The target is penicillin-binding protein activator LpoB from Planctomycetota.

Target sequence: MDRPSIRHGMVLLTALAILTTPFFGCQSVLLTAMYLIKGTDIEPEYKGLKAKKVAVVCRPLVSLEYRNANVGRDLAKEINRLLQERVPKIKTVDDRKVAQWLDENTWDEYVEVGRAMKADMIVGVDLENFSILEGQTLYQGKANASIRLYDCKTGEVVFEKTLPRSVYPPNVPIPASDRTEPAFRREFVRVLADQIARHFYAHDPYADMAMDARALDK

Starting minibinder sequence: DREALLRRLRFLQNEQVIVYNIRQERRRANAGSGDDEEDREDARLYGRAMRLLMRRIQRIRRKLAQ

Folding the sequences together gives this model.
């Protein structure tokens, strides 16, 4: 029989739970306590973009780009914006210059594009799935993406990650009566771009916990 | 490596099939609604997608011939 009343403060249970227990429910308390005690930002998984000239290219499957016009360009533009805003001293190649070059040239490898842009590094994003409809009357964004970062001088991959499937909103789809399709698409592209670009700048790992509520905010 | 090139080739050929099937579905939908402007725009996008796939396929075939 458990002890239902605990007269001790939440602080003791929180500290112990961080170190010792995988109980359901306690995870929410632990995350909240850590937020209050230590601040929320974590370091980027890759720090080497600081002060570099960087190009961004998103390569959707051709069938995916045909289904969803400009998805690669729109995603690359938003990633580019986030890197420019959040990575110290980065010099991003103008996304329109990159897009024009991609339209005018045949290429196989991301490094070819990075070298054509005279970049130090190129962020290559493979996009294998992108959809925004859940049935006929609901919006829920779903995407599969992976990142490869190349050093353009050496041609080597210096950072690589396959992301978990992105779902936005994570739990509760949005009725089509509450959003237009273009507006929801822009929301999802912004969310997806942040999930990708955050590997390169400090970010709040817990911002996603309120994502359903934020998605419904007028 | 040759095996990687052959896998990429077959992947791109499958992409052509997928793009073709999407185009046929959209042609039927546009014919049903009578939206000729939407169908002309779709035909342009379809042609662009297929030309891109063909260029990539041809590049791989040239590498395989070396």
């Amino acid at each position: 029989m458990d002890r239902p009343s605990i007269r001790h403060g939440m602080v003791l249970l929180t500290a112990l739970a961080i170190l010792t227990t995988p109980f359901f429910g306690c995870q929410s308390v632990l995350l909240t306590a850590m937020y209050l005690i230590k601040g929320t930002d974590i370091e980027p998984e890759y720090k080497g973009l600081k002060a570099k000239k960087v190009a961004v290219v998103c390569r959707p499957l051709v069938s995916l780009e045909y289904r969803n016009a400009n998805v690669g360009r729109d995603l690359a533009k938003e990633i580019n914006r986030l890197l420019q805003e959040r990575v110290p001293k980065i010099k991003t190649v103008d996304d329109r210059k990159v897009a024009q070059w991609l339209d005018e040239n045949t290429w196989d490898e991301y490094v070819e594009v990075g070298r054509a842009m005279k970049a130090d590094m190129i962020v290559g994003v493979d996009l294998e799935n992108f959809s925004i409809l859940e049935g006929q009357t609901l919006y829920q964004g779903k995407a599969n993406a992976s990142i490869r970062l190349y050093d353009c001088k050496t041609g080597e991959v210096v950072f690589e990650k396959t992301l978990p499937r992105s779902v936005y909103p994570p739990n509760v789809p949005i009725p089509a009566s509450d959003r237009t399709e273009p507006a929801f698409r822009r929301e999802f592209v912004r969310v997806l771009a942040d999930q990708i670009a955050r590997h390169f700048y400090a970010h709040d790992p817990y911002a996603d916990m309120a994502m359903d509520a934020r998605a419904l905010d007028k | 490596d040759r095996e990687a090139l052959l896998r990429r080739l077959r992947f791109l050929q499958n992409e052509q099939v997928i793009v073709y099937n999407i185009r046929q579905e959209r042609r039927r939908a546009n014919a049903g609604s009578g939206d000729d402007e939407e169908d002309r725009e779709d035909a342009r996008l379809y042609g662009r997608a297929m030309r891109l796939l063909m260029r990539r396929i041809q590049r791989i075939r040239r590498k395989l011939a070396q």

All structures here are modeled, and every effect on binding is a prediction that no experiment has tested.

## Round 1: Val17Gln

Val17Gln is predicted to strengthen binding to the target. Position 17 lies on the binder's first helix, and neither valine nor glutamine keeps a steady contact with the target, so the contacts do not explain the gain. The mutation is carried forward, and this design becomes the running best.

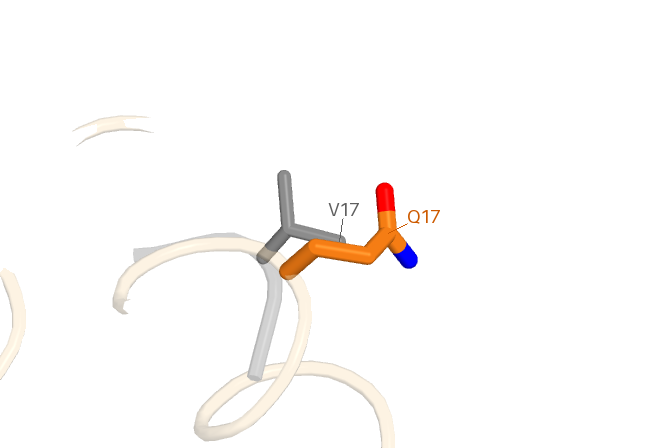
Val17Gln, with the old side chain gray and the new one orange; target residues, blue in close-ups, are too distant to appear here. In every panel, a dashed line is a polar contact in that particular model; the text follows the consensus of the predictions, so the two can differ.

## Round 2: Ile18Asn

For Ile18Asn, the model expects binding to hold about level. Ile18, on the binder's first helix, rests against target Ser63, which asparagine only grazes. New contacts elsewhere may offset that loss: binder Ile22 meets Ser63, and binder Glu25 and Arg59 form salt bridges with target Arg67 and Glu112, respectively. The mutation is not kept.

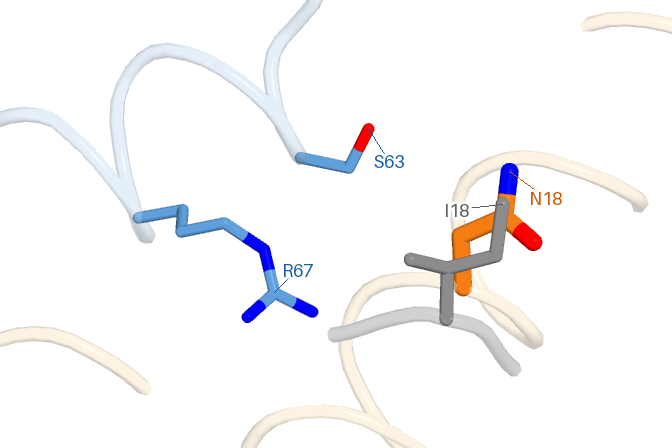
Ile18Asn with target Ser63 and Arg67.

## Round 3: Leu45Pro/Tyr46Lys

Predicted binding after Leu45Pro/Tyr46Lys is far worse than that of the running best. Both original residues sit on the binder's second helix and lie against target Tyr66, and the variant cannot be placed reliably on the target. Proline may disrupt the helix, and lysine trades an aromatic ring for a flexible, charged chain, but this round cannot separate the two effects. Both are dropped.

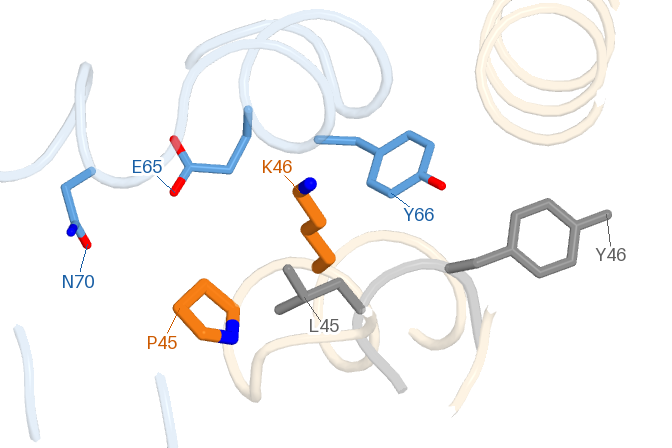
Leu45Pro/Tyr46Lys laid onto the earlier design's pose, with target Glu65, Tyr66 and Asn70.

## Round 4: Leu45Ala/Arg59Lys

If Leu45Ala/Arg59Lys is introduced, the predicted verdict for binding is improvement. On the binder's second helix, Ala45 still touches target Tyr66 despite being smaller than leucine. Lys59 retains the salt bridge to target Asp108, though not the close packing that arginine had with it. Alanine favors helices and lysine preserves the positive charge, but neither adds a contact, and neither can be credited alone. Both join Val17Gln in the running best.

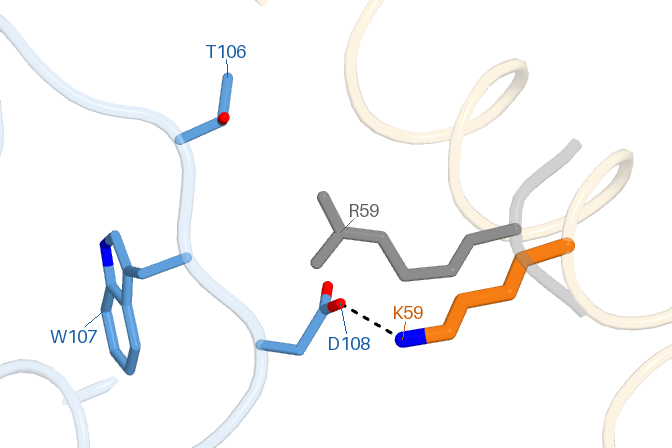
Arg59Lys with target Thr106, Trp107 and Asp108.

## Round 5: Arg48Lys

Arg48Lys leaves predicted binding essentially unchanged. Arg48, on the binder's second helix, has no lasting partner on the target, whereas lysine forms a salt bridge with target Asp103. The new ion pair may do little more than repay the cost of shedding water and ordering a flexible side chain. The running best keeps arginine.

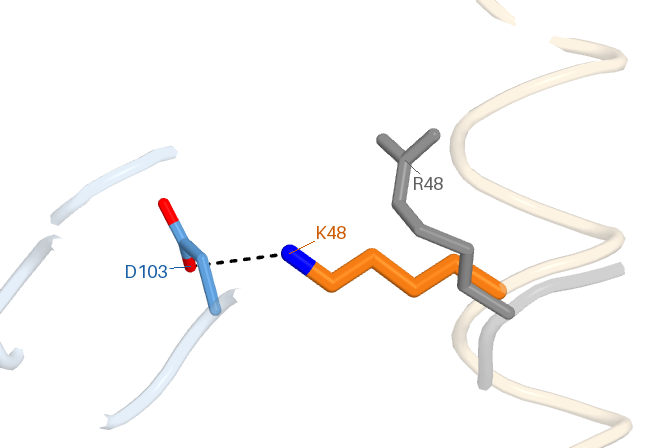
Arg48Lys with target Asp103.

## Round 6: Glu15Phe/Arg55Asn

For Glu15Phe/Arg55Asn, the model expects binding to fall sharply. Glu15, on the binder's first helix, lies against target Leu61 and hydrogen-bonds to the backbone of target Val62 and Ser63, as well as to the Ser63 side chain. Arg55, on the second helix, hydrogen-bonds to the backbone of target Trp107 and pairs with target Asp108.

No dependable bound arrangement emerges for the variant. Phenylalanine cannot make glutamate's hydrogen bonds, and asparagine lacks arginine's reach and charge, so either could contribute. Neither is kept.

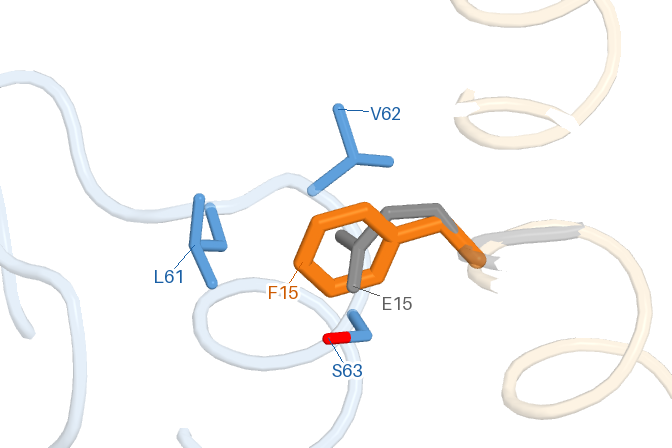
Glu15Phe laid onto the earlier design's pose, with target Leu61, Val62 and Ser63.

## Round 7: Arg26His/Ala49Ile

Computed binding after Arg26His/Ala49Ile is much worse than that of the running best. Arg26, on the binder's first helix, hydrogen-bonds to the backbone of target Tyr66 and Arg67, while Ala49, on the second, just brushes target Val62 and Tyr66. The variant's placement is uncertain. Histidine may be too short to reach the backbone, or branched isoleucine may crowd the interface. The pair is discarded.

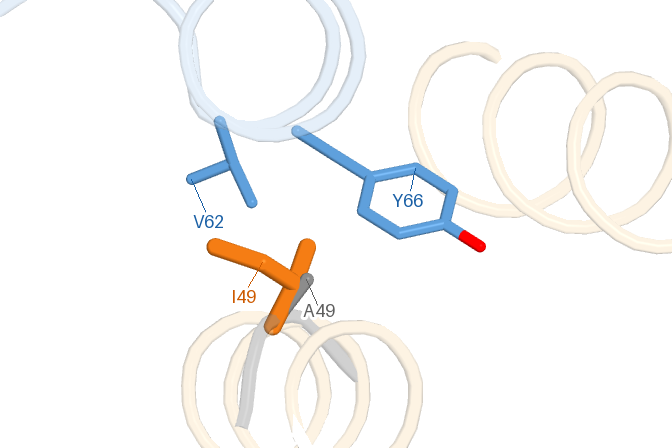
Ala49Ile laid onto the earlier design's pose, with target Val62 and Tyr66.

## Round 8: Arg55Asn/Lys59Asn

With Arg55Asn/Lys59Asn, the modeled verdict for binding is impairment. Both original residues reach from the binder's second helix to form salt bridges with target Asp108. Asn55 loses steady contact altogether, including the hydrogen bond to the target Trp107 backbone, and Asn59 only skims Asp108. This suggests that the acidic target loop prefers long, positive side chains, though each position's share is unknown. The running best stands.

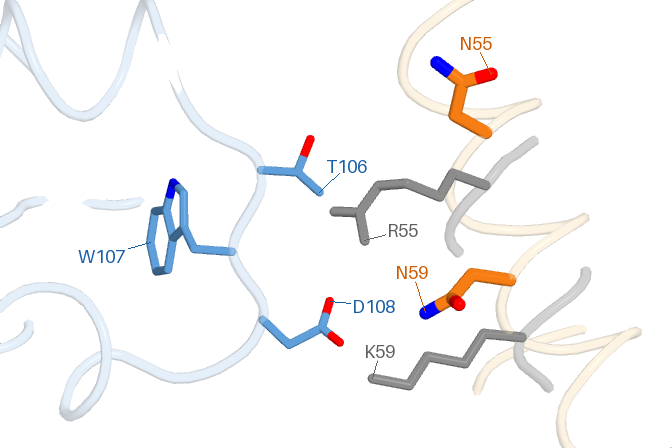
Arg55Asn/Lys59Asn with target Thr106, Trp107 and Asp108.

## Round 9: Val19Met

Val19Met is predicted to weaken binding greatly. Val19, on the binder's first helix, nestles against target Ser63 and Tyr66. Methionine keeps the Ser63 contact but exchanges Tyr66 for target Val62. Both side chains are hydrophobic, so the likely difference is shape, with compact valine fitting beside the Tyr66 ring better than a long, flexible chain. Valine stays.

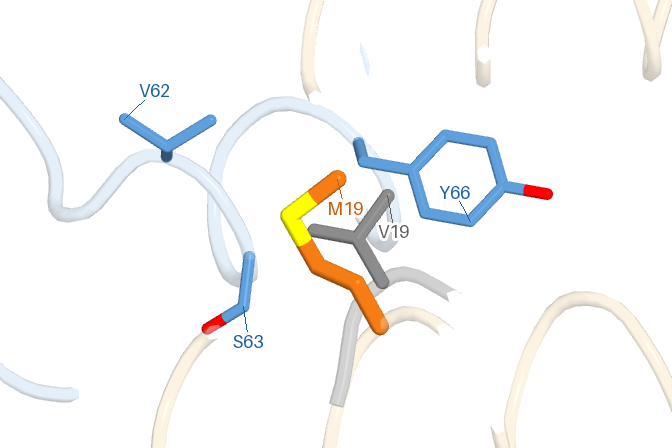
Val19Met with target Val62, Ser63 and Tyr66.

## Round 10: Asp42Tyr

For Asp42Tyr, the model expects binding to fall. Asp42, on the binder's second helix, both touches target Tyr66 and hydrogen-bonds to it. The new tyrosine loses the bond and makes only glancing contact. A short carboxylate is a good acceptor for a tyrosine hydroxyl, and a bulky ring probably cannot reproduce that geometry. The mutation is dropped.

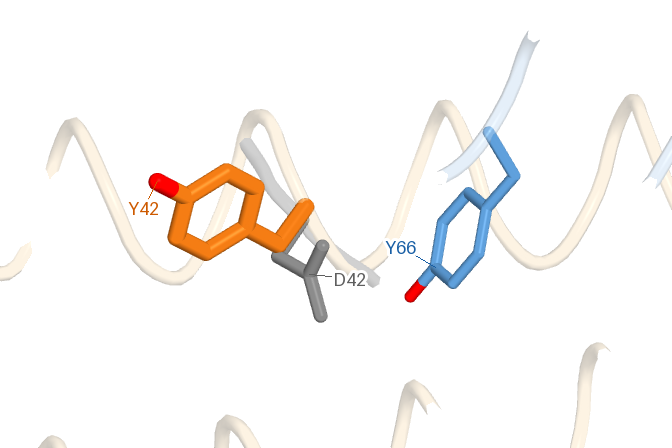
Asp42Tyr with target Tyr66.

## Round 11: Tyr46Met

Predicted binding after Tyr46Met is worse than that of the running best. Both residues at this second-helix position lie against target Tyr66, so a lost partner does not explain the decline. Methionine may simply offer a poorer surface to Tyr66 than a flat, rigid ring does. The binder keeps Tyr46.

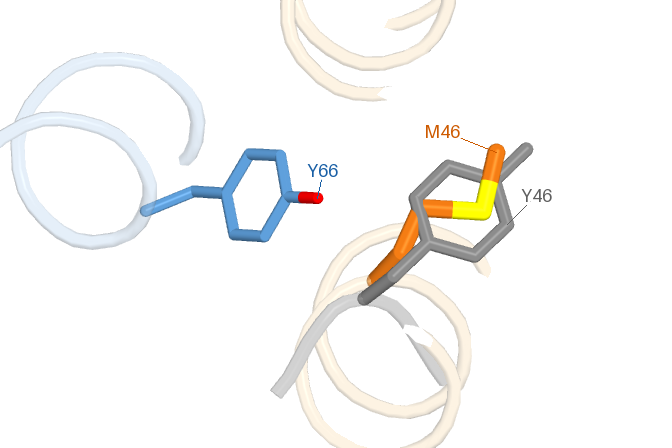
Tyr46Met with target Tyr66.

## Round 12: Tyr46Glu

If Tyr46Glu is introduced, the computed verdict for binding is severe impairment. The binder ring that met target Tyr66 is gone, and the model finds no convincing way to seat the variant. Glutamate offers little nonpolar surface, and its charge is probably costly to bury beside Tyr66. It is not carried forward.

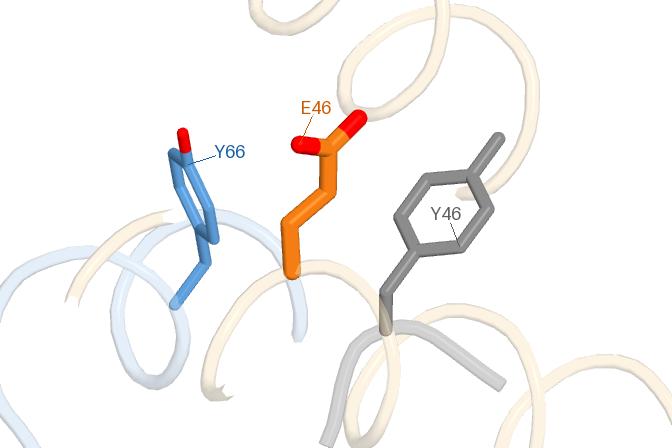
Tyr46Glu with target Tyr66.

## Round 13: Tyr46Phe

Tyr46Phe leaves modeled binding about the same. Phenylalanine preserves the contact with target Tyr66, suggesting that the binder's ring matters here and its hydroxyl is dispensable. That fits the loss with methionine and the larger losses in the variants carrying glutamate or lysine. The running best retains tyrosine.

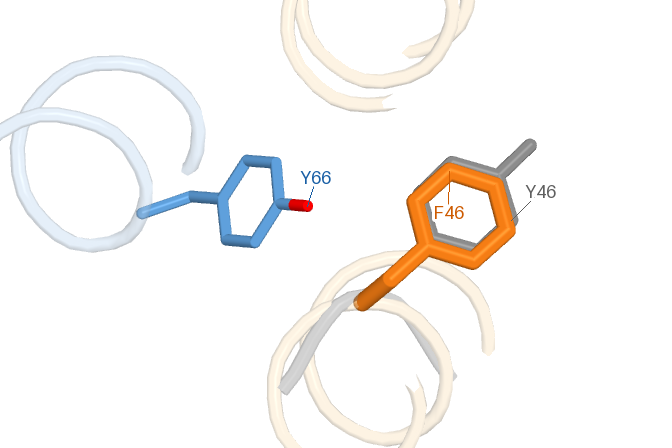
Tyr46Phe with target Tyr66.

## Round 14: Ala45Tyr

For Ala45Tyr, the model expects binding to fall steeply. Binder Ala45 sits against target Tyr66, and with tyrosine in its place the complex has no trustworthy arrangement. Since both leucine and alanine are accommodated, the position seems to allow some range in size, but perhaps not a large, rigid ring. Alanine stays.

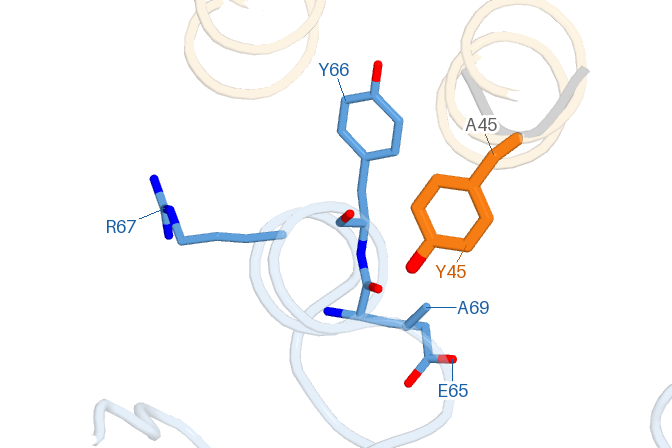
Ala45Tyr laid onto the earlier design's pose, with target Glu65, Tyr66, Arg67 and Ala69.

## Round 15: Leu52Glu

Predicted binding after Leu52Glu is better than that of the running best. Leu52, on the binder's second helix, leans on target Val62, while glutamate hardly reaches it, so the contacts do not account for the gain. One possibility is that glutamate steadies the helix by pairing with binder Arg48 or Arg55, each about a turn away. The mutation enters the running best.

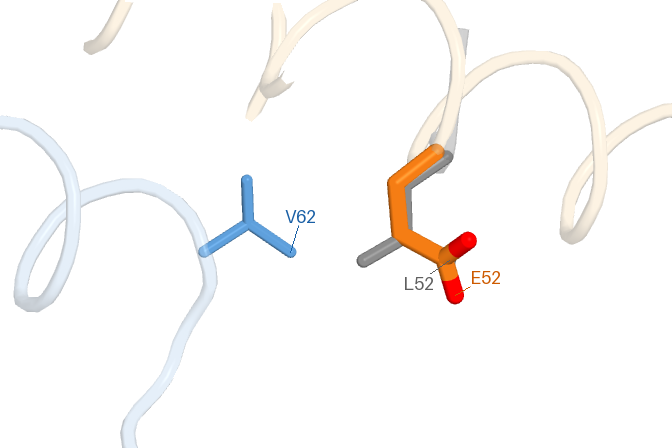
Leu52Glu with target Val62.

## Round 16: Asp42Val

With Asp42Val, the predicted verdict for binding is impairment. Valine cannot make aspartate's hydrogen bond to target Tyr66 and retains only faint contact with it. Binder Glu25 gains a salt bridge with target Arg67, and binder Ala49 settles against Tyr66, but these apparently do not compensate. As with tyrosine at this position, the lost hydrogen bond is the likely cost. The mutation is dropped.

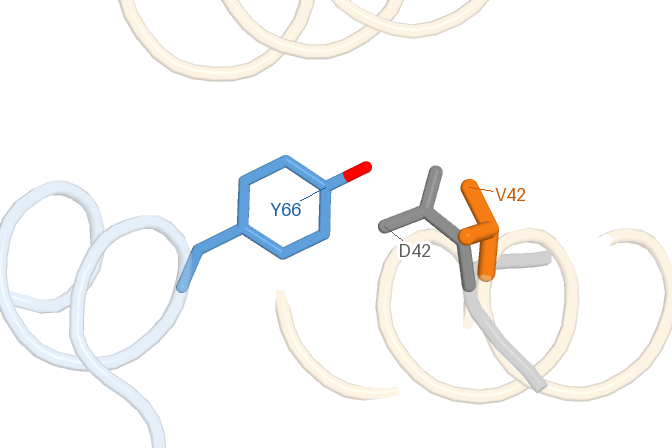
Asp42Val with target Tyr66.

## The final design

The best design overall comes from round 15 and carries Val17Gln/Leu45Ala/Leu52Glu/Arg59Lys. It is predicted to bind far better than the starting design, and its interface is modeled with confidence.

Final sequence: DREALLRRLRFLQNEQQIVYNIRQERRRANAGSGDDEEDREDARAYGRAMRELMRRIQKIRRKLAQ

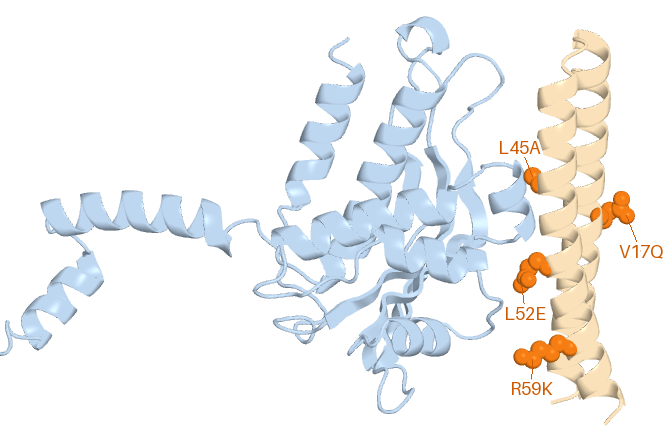
The whole final complex, with the target pale blue, the binder pale orange and the side chains that differ from the start as orange spheres.

## What this target wants from a binder

The predictions favor a binder that surrounds target Tyr66 from both helices. That calls for compact valine at binder position 19, a short hydrogen-bond acceptor such as aspartate at 42, alanine or another modest aliphatic residue at 45, and an aromatic ring at 46.

The favored design also holds the target's backbone, with binder Glu15 bonding to target Val62 and Ser63, and binder Arg26 to target Tyr66 and Arg67. Long, positive side chains at binder positions 55 and 59 engage target Asp108. These four positions change only in paired mutations, so their individual importance is inferred.

Binder Phe11, Ile22, Arg23 and Leu53 add packing but are never varied, and position 18 tolerates asparagine. Glutamine at 17 and glutamate at 52 are favored for reasons the contacts do not reveal.

The predictions disfavor methionine at 19, loss of the hydrogen bond at 42, a bulky ring at 45, a nonaromatic and especially a charged residue at 46, and removal of both positive charges facing target Asp108. Phenylalanine at 15, histidine at 26, proline at 45 and isoleucine at 49 are also suspect, though each appears only alongside another mutation.